Client: The target is a bacterial SnoaL-like domain-containing protein: MPSHSRDLVQHAWKEFASHDADRIAAVFTEDAEWLAPPGNATALALDCPSHLIGRQAIARFLAEDFPRLFVRDVTVTFHGFHADGDRVVVEETMTATLADGKHYANDYCLVFHLRDGLIHRVREYLDTARGHHMIFGSTA

The starting design is a 70-residue minibinder: MKLTAKEKLLKFFEEYPEFKDFFFRILEDNGGENDAIIEFDDKDGDLIVIFVKIDKDGDVEYFEVLKFKR

Where do they meet?

Consultant: The binder's first strand pairs with the edge of a target strand, with backbone hydrogen bonds from binder D35, I37 and E39 to target F78, V76 and V74. Its second and third strands lie against a target helix carrying K14, A17 and S18, and the loop residue H19. All the structures and binding effects here are computed, not measured in a laboratory.

Client: Each variant builds on the best so far, the working design. Binder L66, on the third strand, has no steady target contact. Is L66E favourable or unfavourable for binding?

Consultant: Favourable, by prediction, so it enters the working design. E66 forms a salt bridge with target R23. A charged side chain probably suits this spot better than a leucine with no partner across the interface.

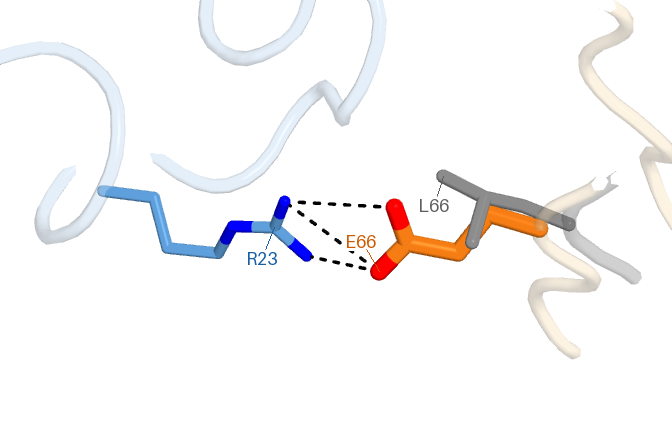
L66E beside target R23, with the old side chain gray, the new one orange and the target blue. Dashes in these pictures mark polar contacts in a single prediction; the text follows the consensus of the predictions, so the two can differ.

Client: Binder E39 hydrogen-bonds to target H19 and rests against H19 and V74. Quick check on E39F: gain, loss, or wash?

Consultant: A predicted loss, so E39 stays. The phenylalanine keeps the backbone pairing and meets target A17 and V74, but gives up H19. New contacts elsewhere apparently don't make up for that hydrogen bond.

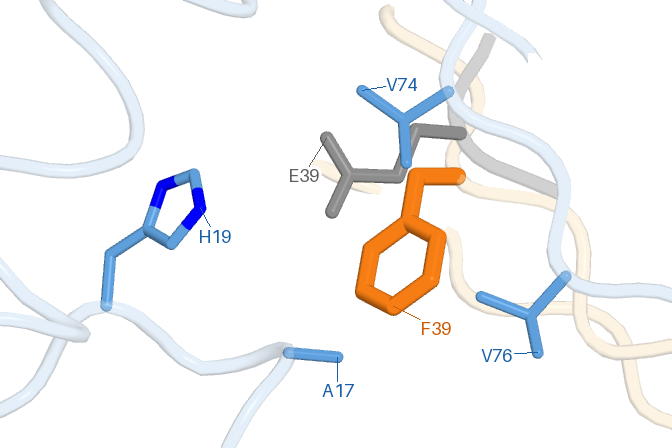
E39F with target A17, H19, V74 and V76.

Client: Binder F51, on the second strand, leans on target K14. With F51R, would the binder hold on more firmly?

Consultant: Yes, far more firmly in the model, and the mutation is kept. R51 lies against target K14 and F78, while binder I37, E39 and L47 gain contacts with the target helix. Arginine may offer useful packing with a tip that tolerates water, though the contacts hardly explain so large a gain.

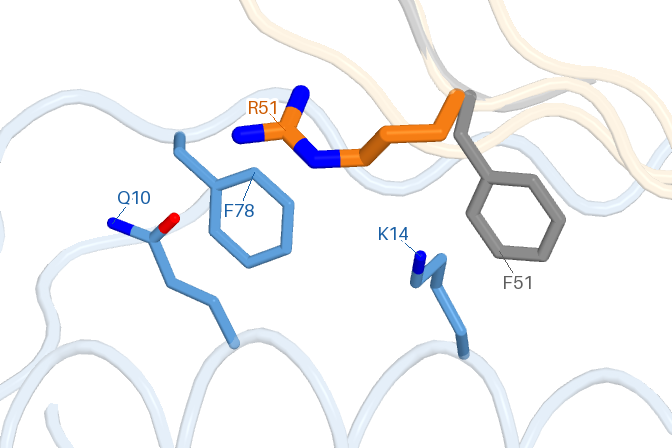
F51R with target Q10, K14 and F78.

Client: Binder F22, on the second helix, only grazes target T75, as binder N34 does target T77. Is F22R+N34L favourable or unfavourable?

Consultant: Favourable, as computed, and both carry forward. R22 makes a salt bridge with target D73 and hydrogen-bonds to its backbone and to T75. L34 still just brushes target T77. The new polar network is the likelier cause, but the mutations arrive together.

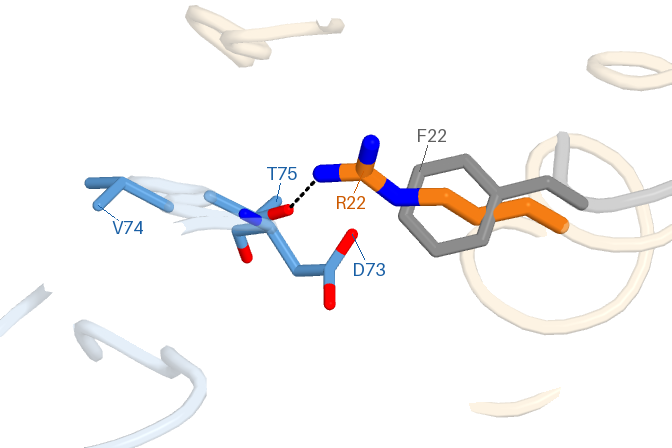
F22R with target D73, V74 and T75.

Client: Binder I38, on the first strand, scarcely reaches target V74 and T75. Is I38F a gain, a loss, or a wash?

Consultant: A predicted wash, so I38 stays. The ring settles on target T75, but covering that small polar residue seems to add little.

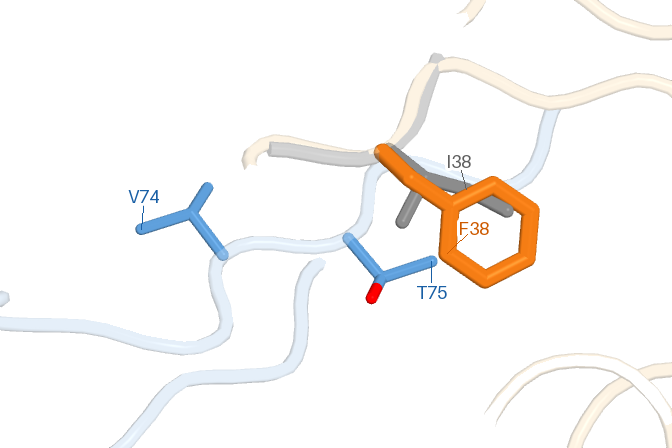
I38F with target V74 and T75.

Client: Binder L34 has only that light touch on target T77. Would L34M give a firmer hold?

Consultant: No, the modelled hold is about as firm as before, and L34 remains. Methionine finds no steady contact, which suggests this side chain contributes little to the interface.

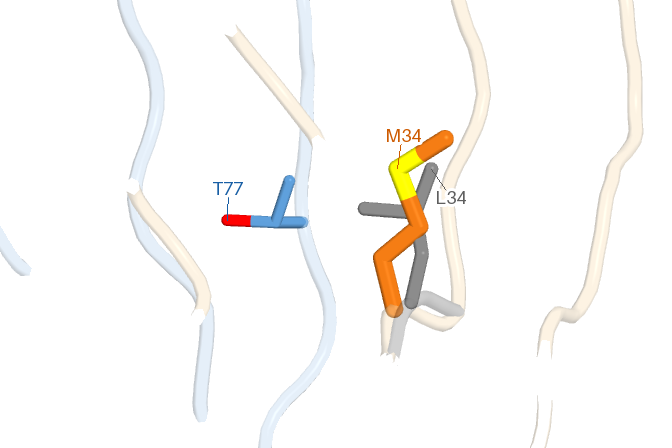
L34M beside target T77.

Client: And L34A, shortening the same leucine near target T77: favourable or unfavourable?

Consultant: Neither; it looks neutral in the prediction and isn't kept. Alanine has no steady contact either. That the leucine is dispensable points further toward binder R22 as the source of the earlier gain.

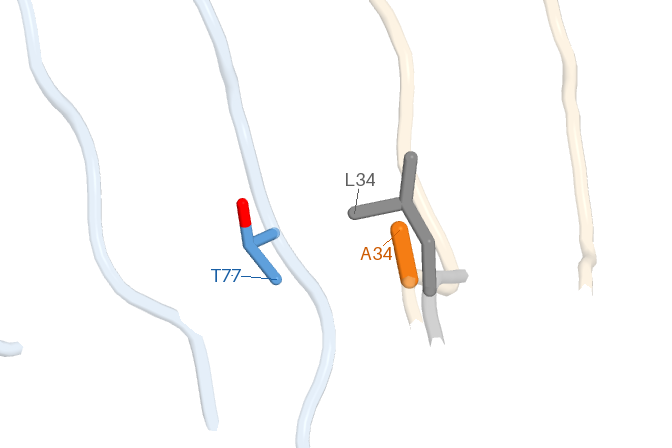
L34A beside target T77.

Client: Binder I37 nestles against target W13, K14 and F78, while binder E39 touches target A17, H19 and V74. I37R+E39F: gain, loss, or wash?

Consultant: A large predicted loss, so neither is adopted. R37 keeps the same neighbours, and F39 again loses the bond to target H19. Placing a charge against two aromatic rings and a lysine is probably costly, but E39F already hurts alone, so the arginine's share is uncertain.

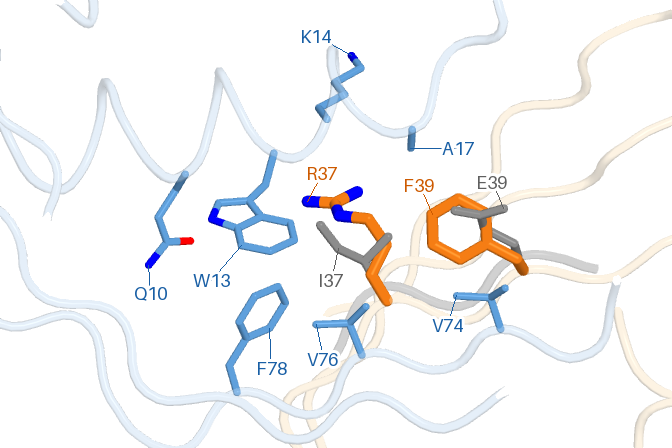
I37R+E39F with target Q10, W13, K14, A17, V74, V76 and F78.

Client: Binder L47, on the second strand, rests on target S18. Would L47F tighten the hold?

Consultant: No, it's expected to be about as firm, and L47 stays. The ring contacts target H19 instead, seemingly trading one modest contact for another.

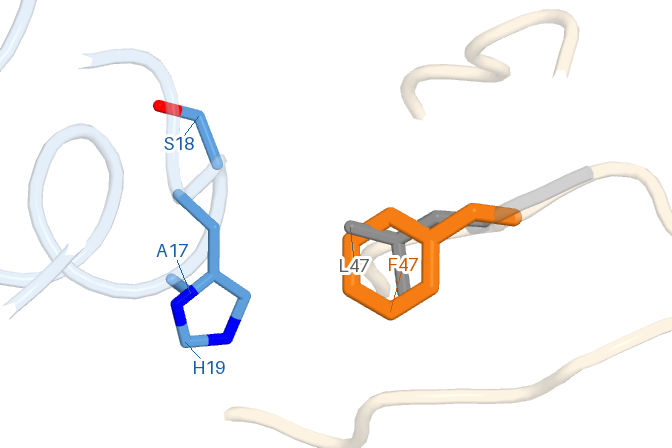
L47F with target A17, S18 and H19.

Client: Binder N30, on the second helix, skims target T77 and H79, and binder R51 lies along target K14. Is N30L+R51L favourable or unfavourable?

Consultant: Unfavourable in the model, so the working design stands. L30 meets target T77 and L51 still touches K14, but binder I26 loses target T75 and binder I37 loses target K14. Removing the arginine is a plausible cause, given its earlier benefit, though N30L may contribute.

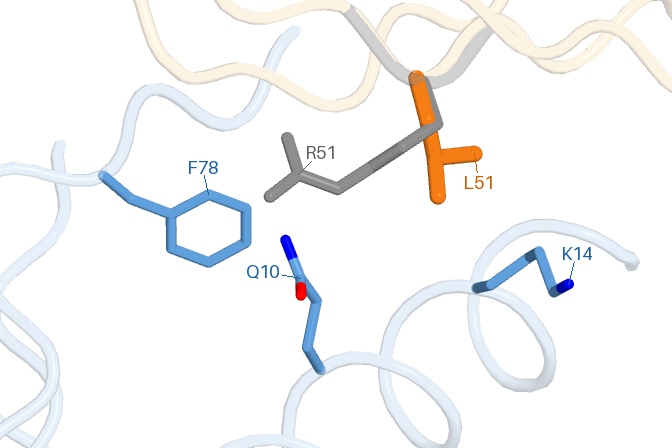
R51L with target Q10, K14 and F78.

Client: Binder A36, within the pairing strand, lightly touches target V76, T77 and F78. Quick check on A36L: gain, loss, or wash?

Consultant: A large computed loss, so A36 stays. Leucine makes only glancing contacts with target T75 through F78, and binder I26 comes away from target T75. My inference is that the extra bulk crowds the space where the binder's helix approaches the target strand.

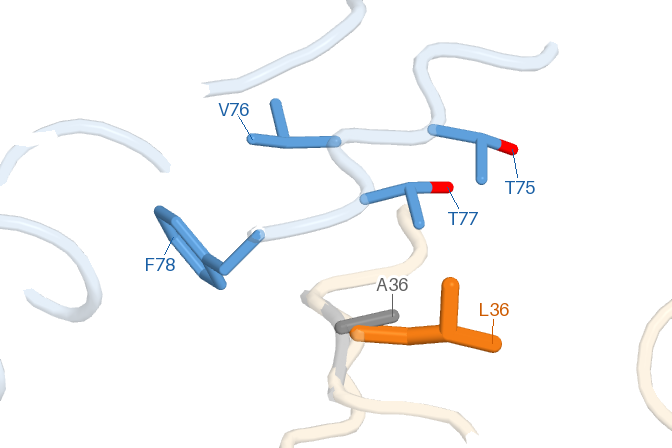
A36L with target T75, V76, T77 and F78.

Client: Binder V49, on the second strand, sits against target A17. Would the binder hold more firmly with V49Q?

Consultant: No, less firmly by prediction, and V49 is retained. Glutamine still touches target A17 and adds a hydrogen bond to its backbone, but binder E39 loses packing against target A17 and H19, and binder F68 against target R23. The new bond may cost more in disturbed neighbours than it returns.

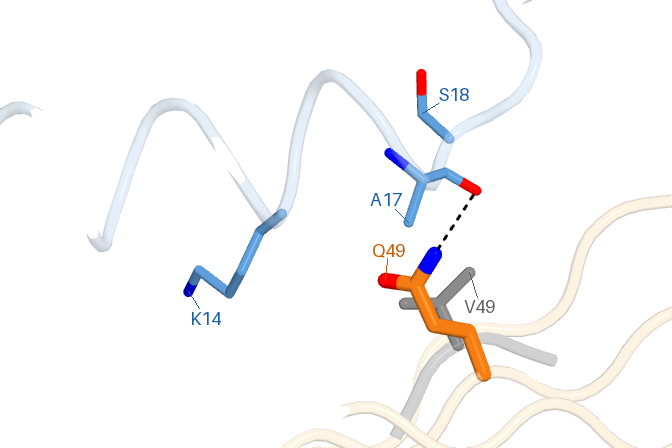
V49Q with target K14, A17 and S18.

Client: Back to binder I37, against target W13, K14 and F78, and binder E39, bonded to target H19. Is I37V+E39R favourable or unfavourable?

Consultant: Predicted unfavourable, so both are left out. V37 keeps target W13 and F78 but loses K14. R39 hydrogen-bonds to target H19 and the A17 backbone, and reaches target F66. The smaller valine or the reversed charge could be responsible; the contacts don't settle which.

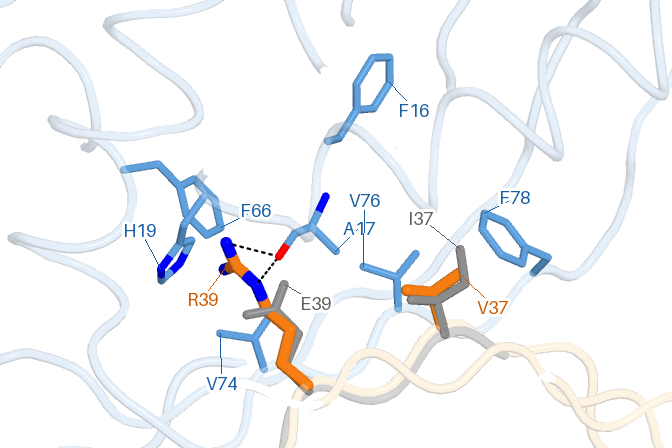
I37V+E39R with target F16, A17, H19, F66, V74, V76 and F78.

Client: Binder D41, on the first strand, grazes target V71 and R72, and binder E66 has its salt bridge to target R23. D41N+E66R: gain, loss, or wash?

Consultant: A wash, as modelled, and nothing carries forward. N41 has no steady contact, and R66 puts a positive charge near target R23. So the salt bridge looks dispensable, unless D41N is compensating.

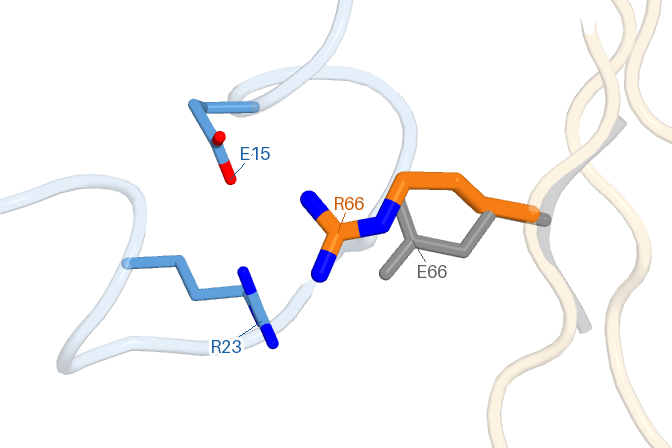
E66R with target E15 and R23.

Client: Would D41N alone, at that fringe by target V71 and R72, give a firmer hold?

Consultant: No, about the same predicted hold, so D41 stays. N41 merely brushes target R72. With no sign of compensation, the earlier gain at binder position 66 may owe more to replacing leucine with something polar than to a particular charge.

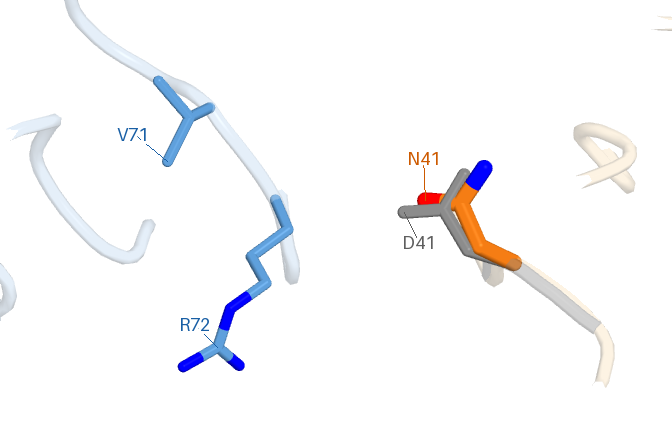
D41N with target V71 and R72.

Client: Binder E39 hydrogen-bonds to target H19 and, through its backbone, to target V74. Is E39P favourable or unfavourable?

Consultant: Unfavourable in the prediction, so E39 remains. Proline still touches target V74, but both bonds disappear, and binder R22 loses its salt bridge and backbone bond to target D73. Proline has no amide hydrogen to donate, which probably loosens this end of the strand pairing.

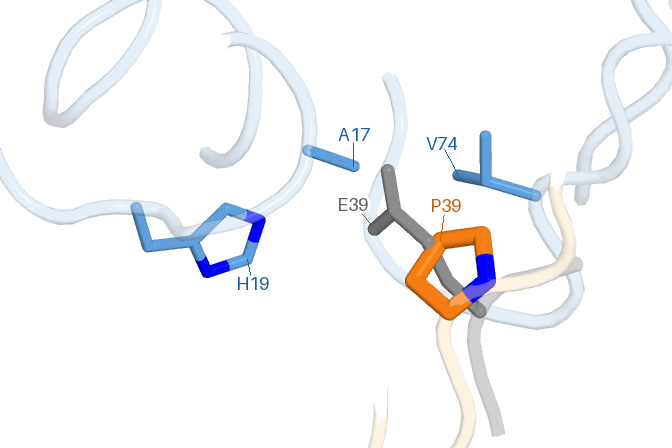
E39P with target A17, H19 and V74.

Client: What about D41Q, lengthening the binder residue that skims target V71 and R72: gain, loss, or wash?

Consultant: A computed wash, and it isn't kept. Glutamine makes no steady contact, consistent with a position on the margin of the site.

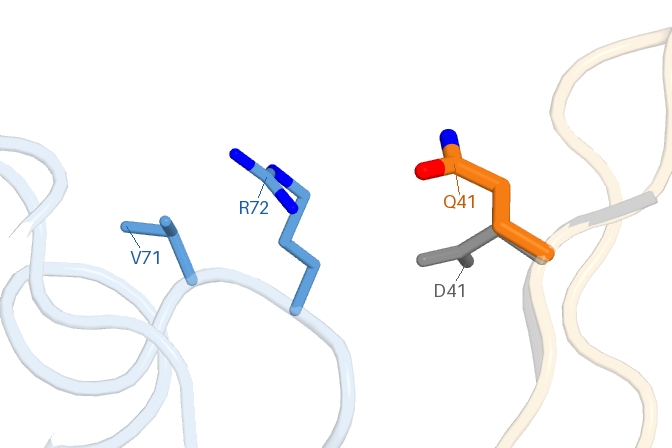
D41Q with target V71 and R72.

Client: Which design comes out best overall?

Consultant: The one carrying F22R+N34L+F51R+E66 as its changed positions, the glutamate coming from L66E. It is predicted to bind far better than the start, with a confidently modelled interface: MKLTAKEKLLKFFEEYPEFKDRFFRILEDNGGELDAIIEFDDKDGDLIVIRVKIDKDGDVEYFEVEKFKR

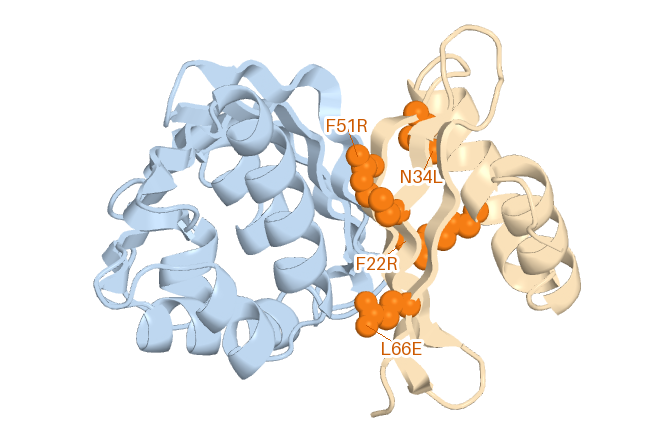
The final complex, with the target pale blue, the binder pale orange and side chains that differ from the start as orange spheres.

Client: So what does this target want from a binder?

Consultant: The predictions favour a strand that pairs with target V74, V76 and F78 through binder positions 39, 37 and 35. Along it, they prefer a small alanine at 36, isoleucine at 37 against target W13 and F78, and glutamate at 39 reaching target H19.

Around that strand, they favour arginine at binder 51 beside target K14, the largest gain from a single mutation, and probably arginine at 22 to engage target D73 and T75. A compact valine suits binder 49 against target A17, and 66 seems to want a charged side chain, of either sign. Binder positions 34, 38, 41 and 47 accept the substitutions tried without predicted benefit.

They argue against bulk at binder 36, proline or phenylalanine at 39, and glutamine at 49. Less certainly, since the evidence comes from paired mutations, they also discourage a charged or smaller residue at 37, arginine at 39 and leucine at 51.